# Minibinder replacements against a transposase zinc-finger protein

The target is the transposase IS204/IS1001/IS1096/IS1165 zinc-finger domain-containing protein from Candidatus Competibacteraceae, possibly a single domain of it.

Target sequence: MTENEVFEMILGIKEIQVDRVDWQDQSLHIHCSSIFEETLCPHCLKKRQVVNQTYERSFRDLPIAGKEVYVHLNQRQFYCPDCDRYFNESFSFVDPKRTMTRRYERYVYECCKASTIQKISAQEVNAH

Starting binder: MNVELVKKQLRTLKEDFGVPESVRKEIAAEVLKKNEELEAQGEEFSNYDVLEPIRKVLVKHYSDGEVEDMMGVLIALVMVQELEDAQ

Co-folded model of the target and the binder:
């Protein structure tokens, strides 16, 4: 089992594949790509595969072995000829335009809620 | 009809987008109506067939941008479900 395959299993994000893992002193950078060649236009619901451009995105995810985890991928912008519109692909694991995965946002929220009774560790408090 | 997928779609709308129960009930009714239409045509309800009835309801209640954001995530969930079903 390759390192990439191990991290695919740990992340459990089915719509991506892991291309490279960078180990840094306090952080782990997991570089991914979408496994889908096409998506649906959110307006007409027809399958689209013509990519207009890409955007680099980074998402904070749950820590692994005490390291901060960043998921990196190129988000694709598709063109819908029937609607004459551009739209960005979406992912099931992150809300549009957010920089934290849904599970990481929930983790931060739960940590903040728990620390209402007790003092917050500086390392657990994040701003979006 | 994949009932668990429909539940996941509705849960996502509730938890991630704050869609109220009244709108979610309207969505459920529209999904069931789509299922009846497909059955009458002798067709199976695929995972992708959940999307049109959801969008039909959302456009009545939300702006174009809000609907685009919601549908994007729901589309991703359908595509993931298709992967799971293919195994």
């Amino acid at each position: 089992m390759t390192e990439n395959e191990v991290f695919e299993m740990i992340l459990g994000i089915k719509e991506i594949q892991v291309d490279r893992v960078d180990w840094q002193d306090q952080s782990l950078h997991i570089h991914c790509s979408s496994i889908f060649e096409e998506t649906l236009c959110p307006h007409c619901l027809k399958k689209r595969q013509v990519v207009n451009q890409t955007y680099e995105r980074s998402f904070r995810d749950l820590p692994i072995a005490g390291k901060e985890v960043y998921v990196h991928l190129n988000q694709r912008q598709f063109y819908c000829p029937d609607c004459d519109r551009y739209f960005n692909e979406s992912f099931s694991f992150v809300d549009p335009k957010r920089t934290m995965t849904r599970r990481y946002e929930r983790y931060v929220y739960e940590c903040c809620k728990a620390s209402t009774i007790q003092k917050i560790s500086a390392q657990e408090v994040n701003a979006h | 009809m994949n009932v668990e997928l429909v539940k996941k779609q509705l849960r996502t709308l509730k938890e991630d987008f704050g869609v109220p129960e009244s709108v979610r009930k309207e969505i459920a009714a529209e999904v069931l109506k789509k299922n009846e239409e497909l059955e009458a045509q002798g067709e199976e309800f695929s995972n992708y067939d959940v999307l049109e009835p959801i969008r039909k309801v959302l456009v009545k209640h939300y702006s174009d941008g809000e609907v685009e954001d919601m549908m994007g995530v729901l589309i991703a969930l359908v595509m993931v479900q298709e992967l799971e079903d293919a195994q």

All structures and outcomes here come from computation, and none reflects a measured affinity.

## Round 1: E68F and V73S

Both replacements fall in binder helix 4. Glu68 lies against target Pro42 and His43 and hydrogen-bonds to the histidine, while Val73 touches target Pro96.

The variant ranks far worse, and the starting design remains the parent. The model cannot place the binder with confidence, so no new contacts can be read and neither replacement can be singled out.

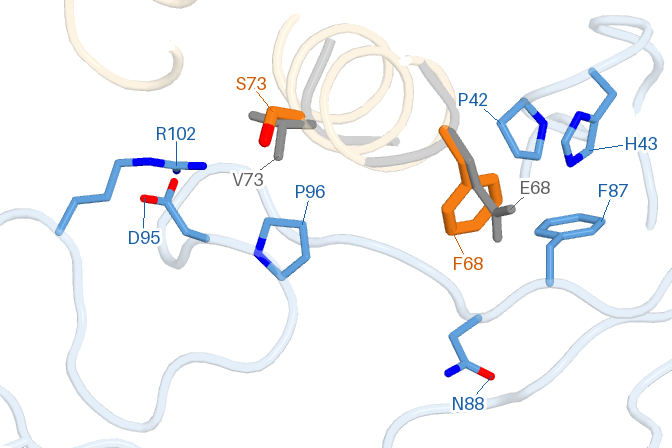
E68F and V73S, superimposed on the parent's pose near target Pro42, His43 and Pro96, with old side chains gray, new ones orange and target residues blue. Throughout, dashed lines are the polar contacts of just the one model drawn; only those that persist from model to model count as bonds in the text.

## Round 2: A76L and L77V

In helix 4, Ala76 contacts target Phe91 and Ser92, and Leu77 also meets Ser92.

Computed binding goes up, and the variant becomes the parent. Leu76 reaches target Glu15, Ser90 and Phe91, whereas Val77 has no consistent partner. Binder Val80 gains target Phe36, Val73 and Leu83 loosen their contacts, and Asp16 no longer sits near the like-charged target Asp95. Leucine plausibly fills space that alanine leaves empty, though its effect is not isolated.

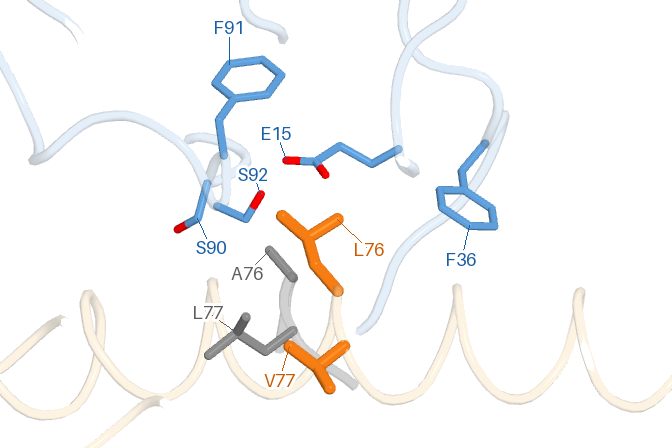
A76L and L77V beside target Glu15, Phe36, Ser90, Phe91 and Ser92.

## Round 3: D16N and M79Q

Asp16, in binder helix 1, forms a salt bridge with target Arg102. Met79, in helix 4, rests on target Phe36 and Thr39.

The pair is predicted to be advantageous, and both replacements are carried forward. Asn16 still touches Arg102 without the salt bridge, and binder Glu15 gains a backbone hydrogen bond to that arginine. Gln79 keeps Phe36 and hydrogen-bonds to the backbone of target Glu38. An amide may suit this spot because it can both pack and satisfy an exposed backbone group.

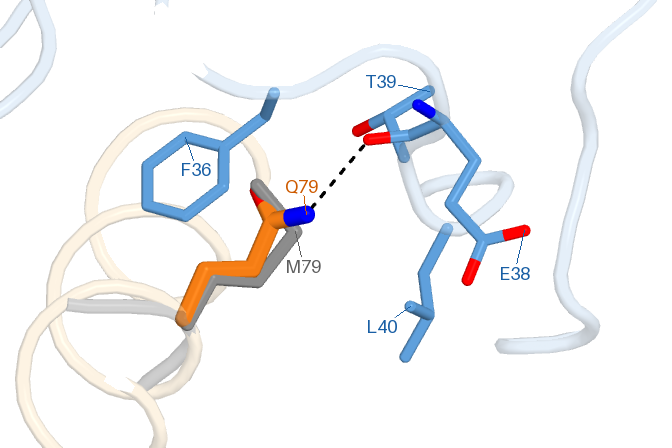
M79Q near target Phe36, Glu38, Thr39 and Leu40.

## Round 4: L51Y and R55Y

These positions lie in binder helix 3. Leu51 contacts target Leu45, and Arg55 lies along target His43 while hydrogen-bonding to the backbone of Pro42 and His43.

The variant underperforms badly in silico, so the parent stays. Tyr51 touches target Leu40 and Leu45. Tyr55 contacts and hydrogen-bonds to His43, but the backbone bonds are gone. Tyrosine probably cannot copy the way arginine offers several donors to a loop's carbonyls.

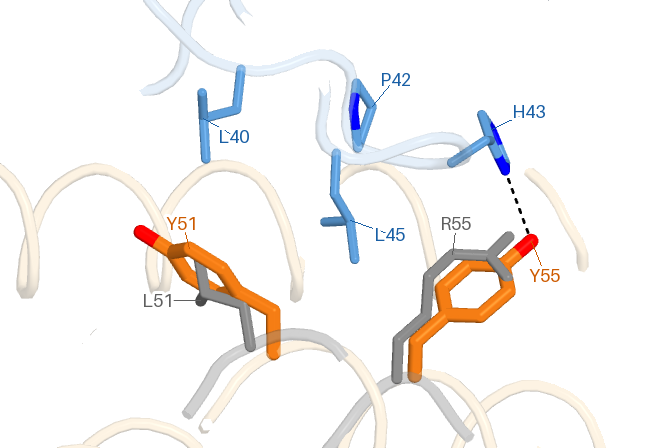
L51Y and R55Y facing target Leu40, Pro42, His43 and Leu45.

## Round 5: L76I and E84H

Binder Leu76 touches target Glu15, Ser90 and Phe91. Glu84, near the end of helix 4, makes a salt bridge with target Lys14.

The replacements are predicted to be tolerated, with no clear gain, and are not kept. Ile76 retains only Glu15, and His84 scarcely reaches Lys14. Binder Ile75 and Val80 pick up target Pro42 and Glu15, respectively, which may compensate. The salt bridge appears dispensable in this combination.

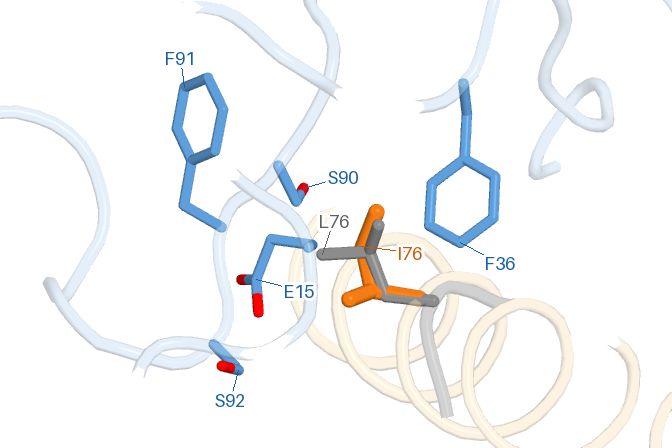
L76I with target Glu15, Phe36, Ser90, Phe91 and Ser92.

## Round 6: E15R and Q79F

Binder Glu15 has a backbone hydrogen bond to target Arg102. Gln79 touches target Phe36 and bonds to the Glu38 backbone.

Computed binding goes down sharply, and the parent is retained. Arg15 brings a positive charge close to Arg102. Phe79 spreads over target Phe36, Thr39 and Leu40 but cannot make the hydrogen bond. Charge repulsion and the missing bond could each contribute.

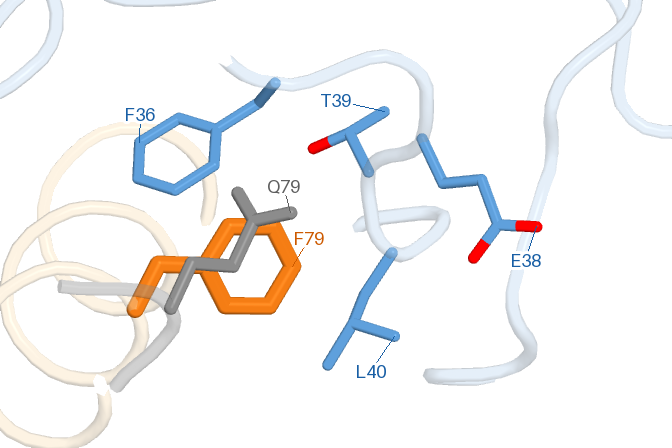
Q79F against target Phe36, Glu38, Thr39 and Leu40.

## Round 7: M71Q and L76M

Met71, in helix 4, rests on target Pro42, and Leu76 meets target Glu15, Ser90 and Phe91.

This variant ranks worse and is dropped. Gln71 still touches Pro42, while Met76 contacts Glu15 and Phe36, leaving Ser90 and Phe91. New hydrogen bonds from binder Asn16 to target Arg102 and from Gln79 to target Thr39 do not compensate. A polar side chain may cover the proline ring less well, and flexible methionine may fit less snugly than leucine.

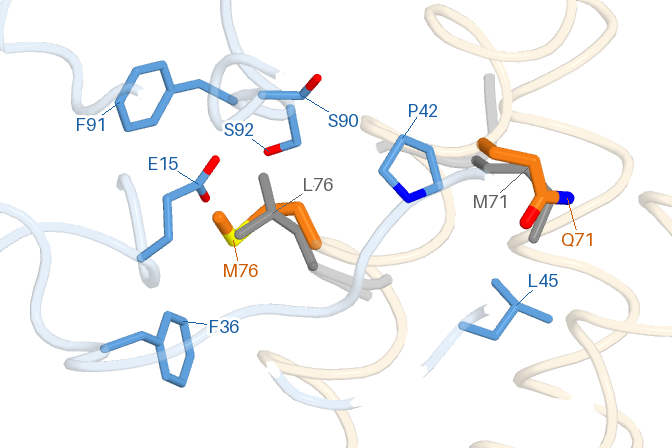
M71Q and L76M near target Glu15, Phe36, Pro42, Ser90 and Phe91.

## Round 8: P20S and Q79K

Pro20 sits in a binder loop with no lasting target contact. Gln79 engages target Phe36 and the Glu38 backbone.

The pair is predicted to be harmful, leaving the parent in place. Ser20 also stays clear of the target. Lys79 preserves both interactions and adds target Thr39, so the contacts do not explain the decline. The new charge or a looser binder loop might be responsible.

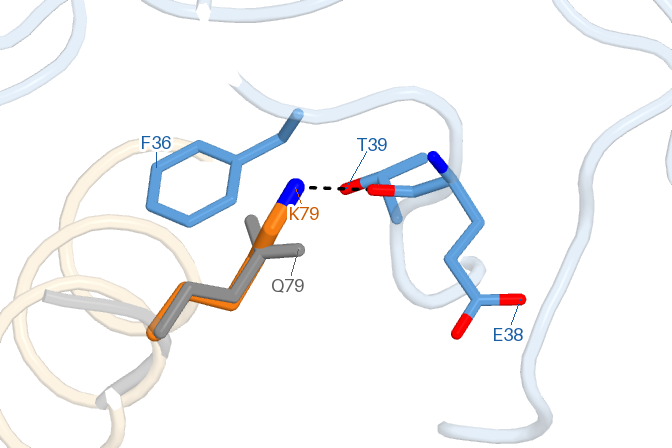
Q79K beside target Phe36, Glu38 and Thr39.

## Round 9: L76F and Q79F

Binder Leu76 contacts target Glu15, Ser90 and Phe91, and Gln79, one turn along, meets target Phe36 and the Glu38 backbone.

The variant ranks far below the parent and is discarded. Phe76 keeps Ser90 and Phe91 but loses Glu15. Phe79 covers target Phe36, Glu38, Thr39 and Leu40 without a hydrogen bond. As in round 6, broader contact at position 79 accompanies a poorer prediction, suggesting that a rigid ring is a poor substitute for the amide.

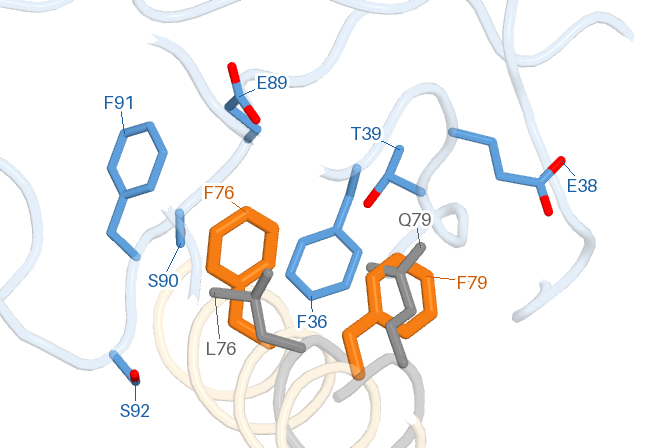
L76F and Q79F with target Phe36, Glu38, Thr39, Ser90 and Phe91.

## Round 10: L51D and I75K

Binder Leu51 and Ile75 make nonpolar contacts with target Leu45 and Leu40, respectively.

These replacements are predicted to be severely damaging, and the parent stands. No reliable binding pose emerges. The likely cause is that charged groups are costly to strip of water, and the target's leucines offer no polar partner in return.

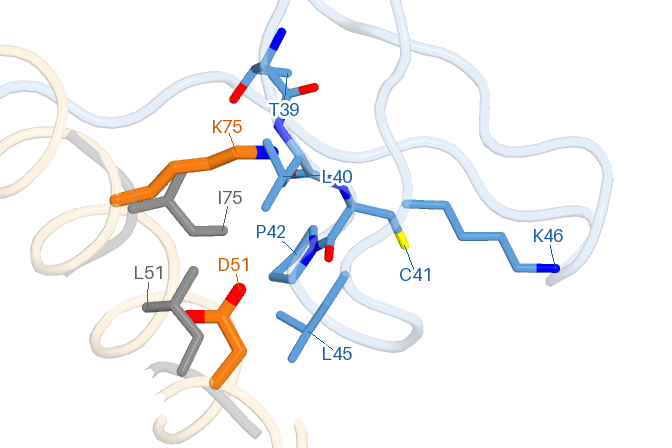
L51D and I75K, overlaid on the parent's pose near target Leu40, Pro42 and Leu45.

## Round 11: E68F and V80M

Binder Glu68 touches target Pro42 and hydrogen-bonds to His43. Val80, in helix 4, lies against target Lys14 and Phe36.

Computed binding goes down, and neither replacement is kept. Phe68 contacts Pro42 and target Phe87 instead of His43. Met80 keeps valine's partners, but binder Leu76 loses target Glu15 and the Glu84 salt bridge to Lys14 breaks. Both variants with Phe68 have declined, hinting that the ring fits poorly, although each carries a second change.

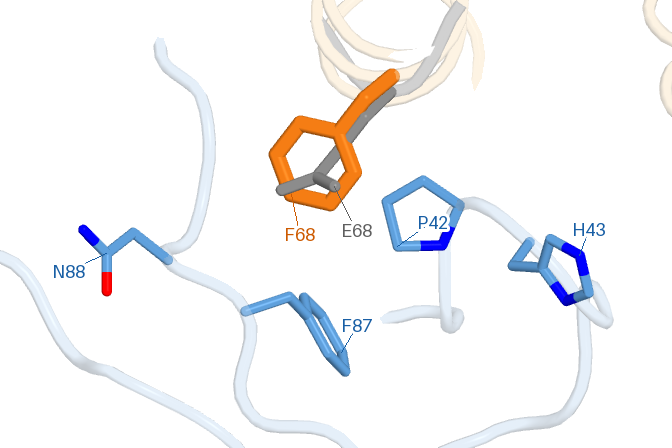
E68F near target Pro42, His43, Phe87 and Asn88.

## Round 12: E52Q and Q79R

Glu52, in binder helix 3, only grazes target Leu45. Gln79 contacts target Phe36 and bonds to the Glu38 backbone.

The variant underperforms the parent in silico and is set aside. Gln52 remains peripheral. Arg79 keeps Phe36 and the backbone bond, adds Thr39 and forms a salt bridge with Glu38. These contacts leave the result unexplained, but together with round 8 it suggests that a long, positive side chain is no improvement on glutamine.

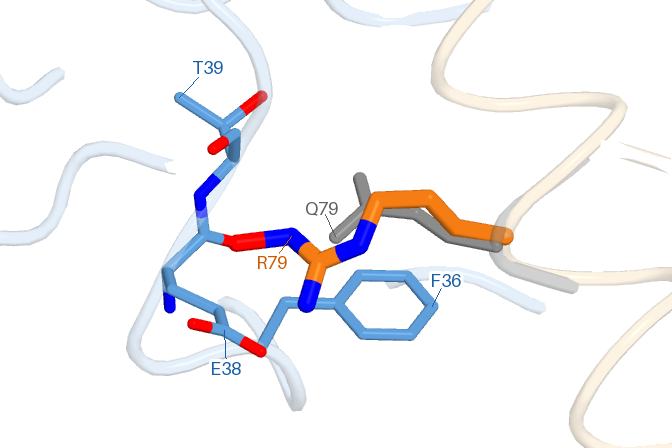
Q79R beside target Phe36, Glu38 and Thr39.

## Round 13: G72Y and L83D

In helix 4, Gly72 brushes target Pro42 and Ser90, and Leu83 is at the edge of contact with target Ile35.

The pair ranks worse, so the parent carries on. Tyr72 reaches target Thr39, Phe87, Glu89 and Ser90, hydrogen-bonding to Glu89, while binder Leu76 loses Ser90. Asp83 lies against target Phe36. The tyrosine may crowd a close approach, or the carboxylate may be unfavorable beside a nonpolar ring.

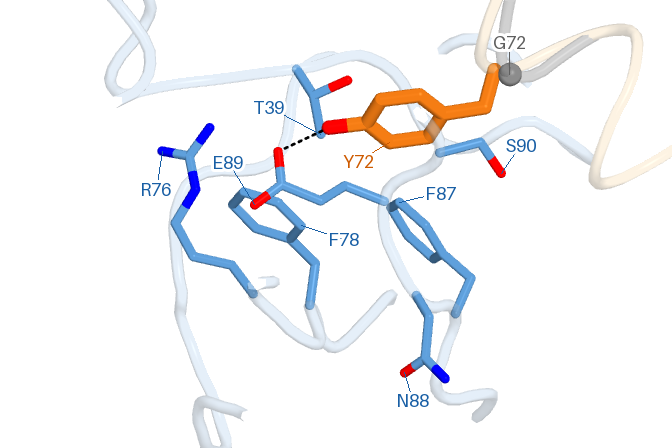
G72Y among target Thr39, Phe87, Glu89 and Ser90.

## Round 14: E68Q and D69P

Binder Glu68 contacts target Pro42 and hydrogen-bonds to His43, and its neighbor Asp69 touches target Pro96.

The replacements are predicted to be harmless but bring no advantage, and the parent is unchanged. Gln68 keeps only Pro42, and Pro69 still meets Pro96. Binder Asn16 gains a hydrogen bond to the backbone of target Ser92. The bond from position 68 to His43 seems optional here, so its loss alone is unlikely to explain the Phe68 results.

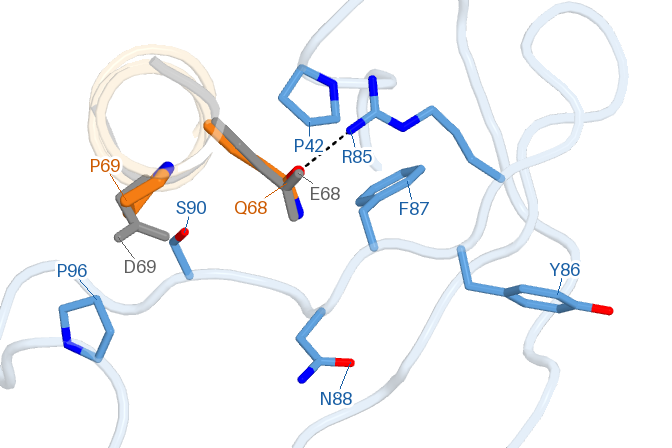
E68Q and D69P near target Pro42, Phe87, Asn88 and Pro96.

## Round 15: M71H and V73Q

Binder Met71 rests on target Pro42, while Val73 only skims target Ser90, Phe91 and Ser92.

Computed binding falls, and the variant is not adopted. His71 stays on Pro42 and Gln73 hydrogen-bonds to the Phe91 backbone, but binder Glu15 loses its bond to target Arg102. As in round 7, a more polar residue at 71 accompanies a decline, consistent with Pro42 preferring a nonpolar partner.

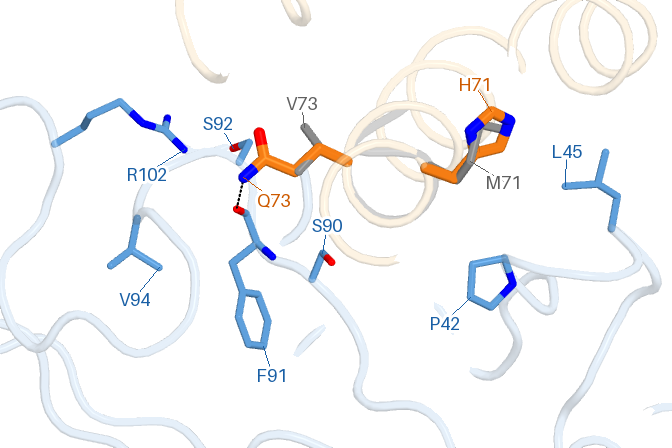
M71H and V73Q with target Pro42, Ser90, Phe91 and Ser92.

## Round 16: L51Q and R55K

Binder Leu51 touches target Leu45, and Arg55 hydrogen-bonds to the backbone of target Pro42 and His43.

The pair is predicted to be very harmful and is dropped. The modelled pose is too uncertain to assign contacts. Lysine preserves the charge but lacks arginine's flat, multi-donor group, and glutamine is more polar than leucine. Either could matter, since every variant altering position 55 also alters 51.

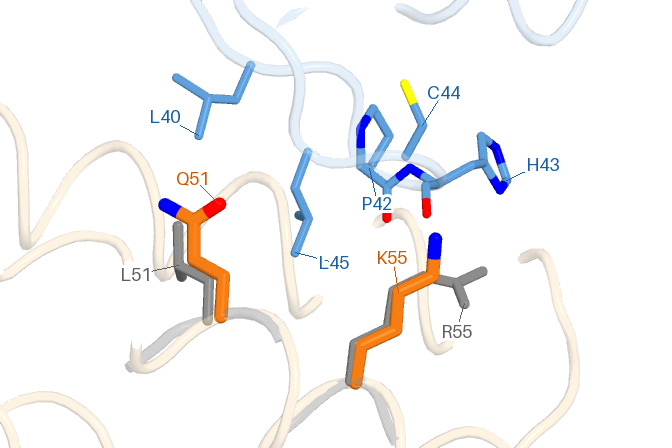
L51Q and R55K, placed on the parent's pose beside target Leu40, Pro42, His43 and Leu45.

## Round 17: Q9L and Q81E

Neither Gln9 in binder helix 1 nor Gln81 in helix 4 has a persistent target contact.

The variant ranks about level with the parent, which is kept. Leu9 and Glu81 also stay off the interface, which probably explains the indifference.

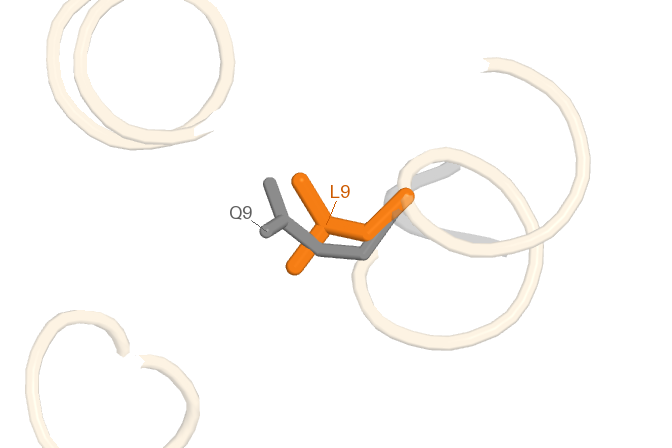
Q9L, with no target residue close enough to draw.

## Round 18: L76F and E84W

Binder Leu76 touches target Glu15, Ser90 and Phe91, and Glu84 pairs with target Lys14.

Computed binding drops steeply, and the parent is retained. Phe76 adds target Phe36 and Ser92, while Trp84 lies against Lys14 without a salt bridge. Binder Val80 loses Lys14, and Glu68 loses its bond to target His43. Since round 5 tolerates loss of the salt bridge, the bulky rings more likely disturb how helix 4 sits.

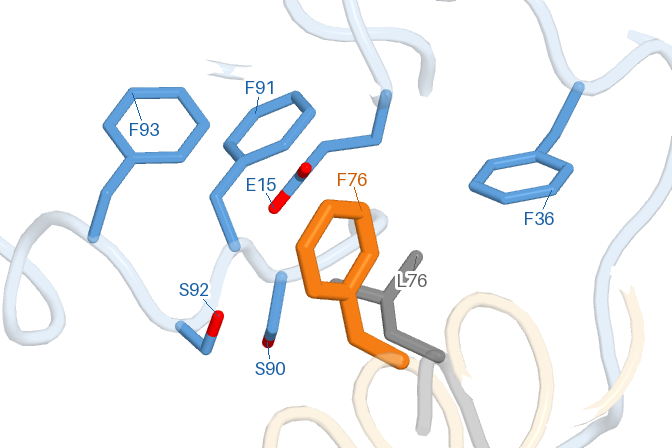
L76F among target Glu15, Phe36, Ser90, Phe91 and Ser92.

## The final design

The best design is the round 3 variant, carrying D16N, A76L, L77V and M79Q. It ranks far better than the start, and its interface is predicted with confidence.

Final binder: MNVELVKKQLRTLKENFGVPESVRKEIAAEVLKKNEELEAQGEEFSNYDVLEPIRKVLVKHYSDGEVEDMMGVLILVVQVQELEDAQ

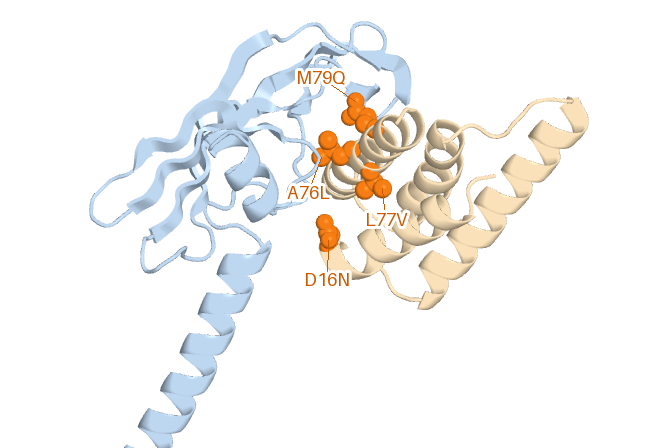
The whole final complex, with the target pale blue, the binder pale orange and side chains that differ from the start as orange spheres.

## What this target wants

The predictions favor nonpolar cover for target Leu40, Pro42 and Leu45, supplied by binder Tyr48, Ile75, Met71 and Leu51, with Arg55 bonding to the backbone of target Pro42 and His43. Further along helix 4, they favor a medium-sized aliphatic residue at 76, compact Val80 against target Lys14 and Phe36, and neutral Gln79 bonding to the target's Glu38 backbone. Binder Glu15 and Asn16 meet target Arg102 without needing a salt bridge. Binder Glu68, Asp69 and Glu84 also make contact but accept some substitution.

The predictions disfavor aromatic rings at binder positions 68, 72, 76 and 79, positive charges at 15 and 79, and more polar residues at 51, 71 and 75. Because replacements come in pairs, these preferences are inferences. Extra contacts alone often fail to raise computed binding, and side chains that match the available space and polarity appear to matter more.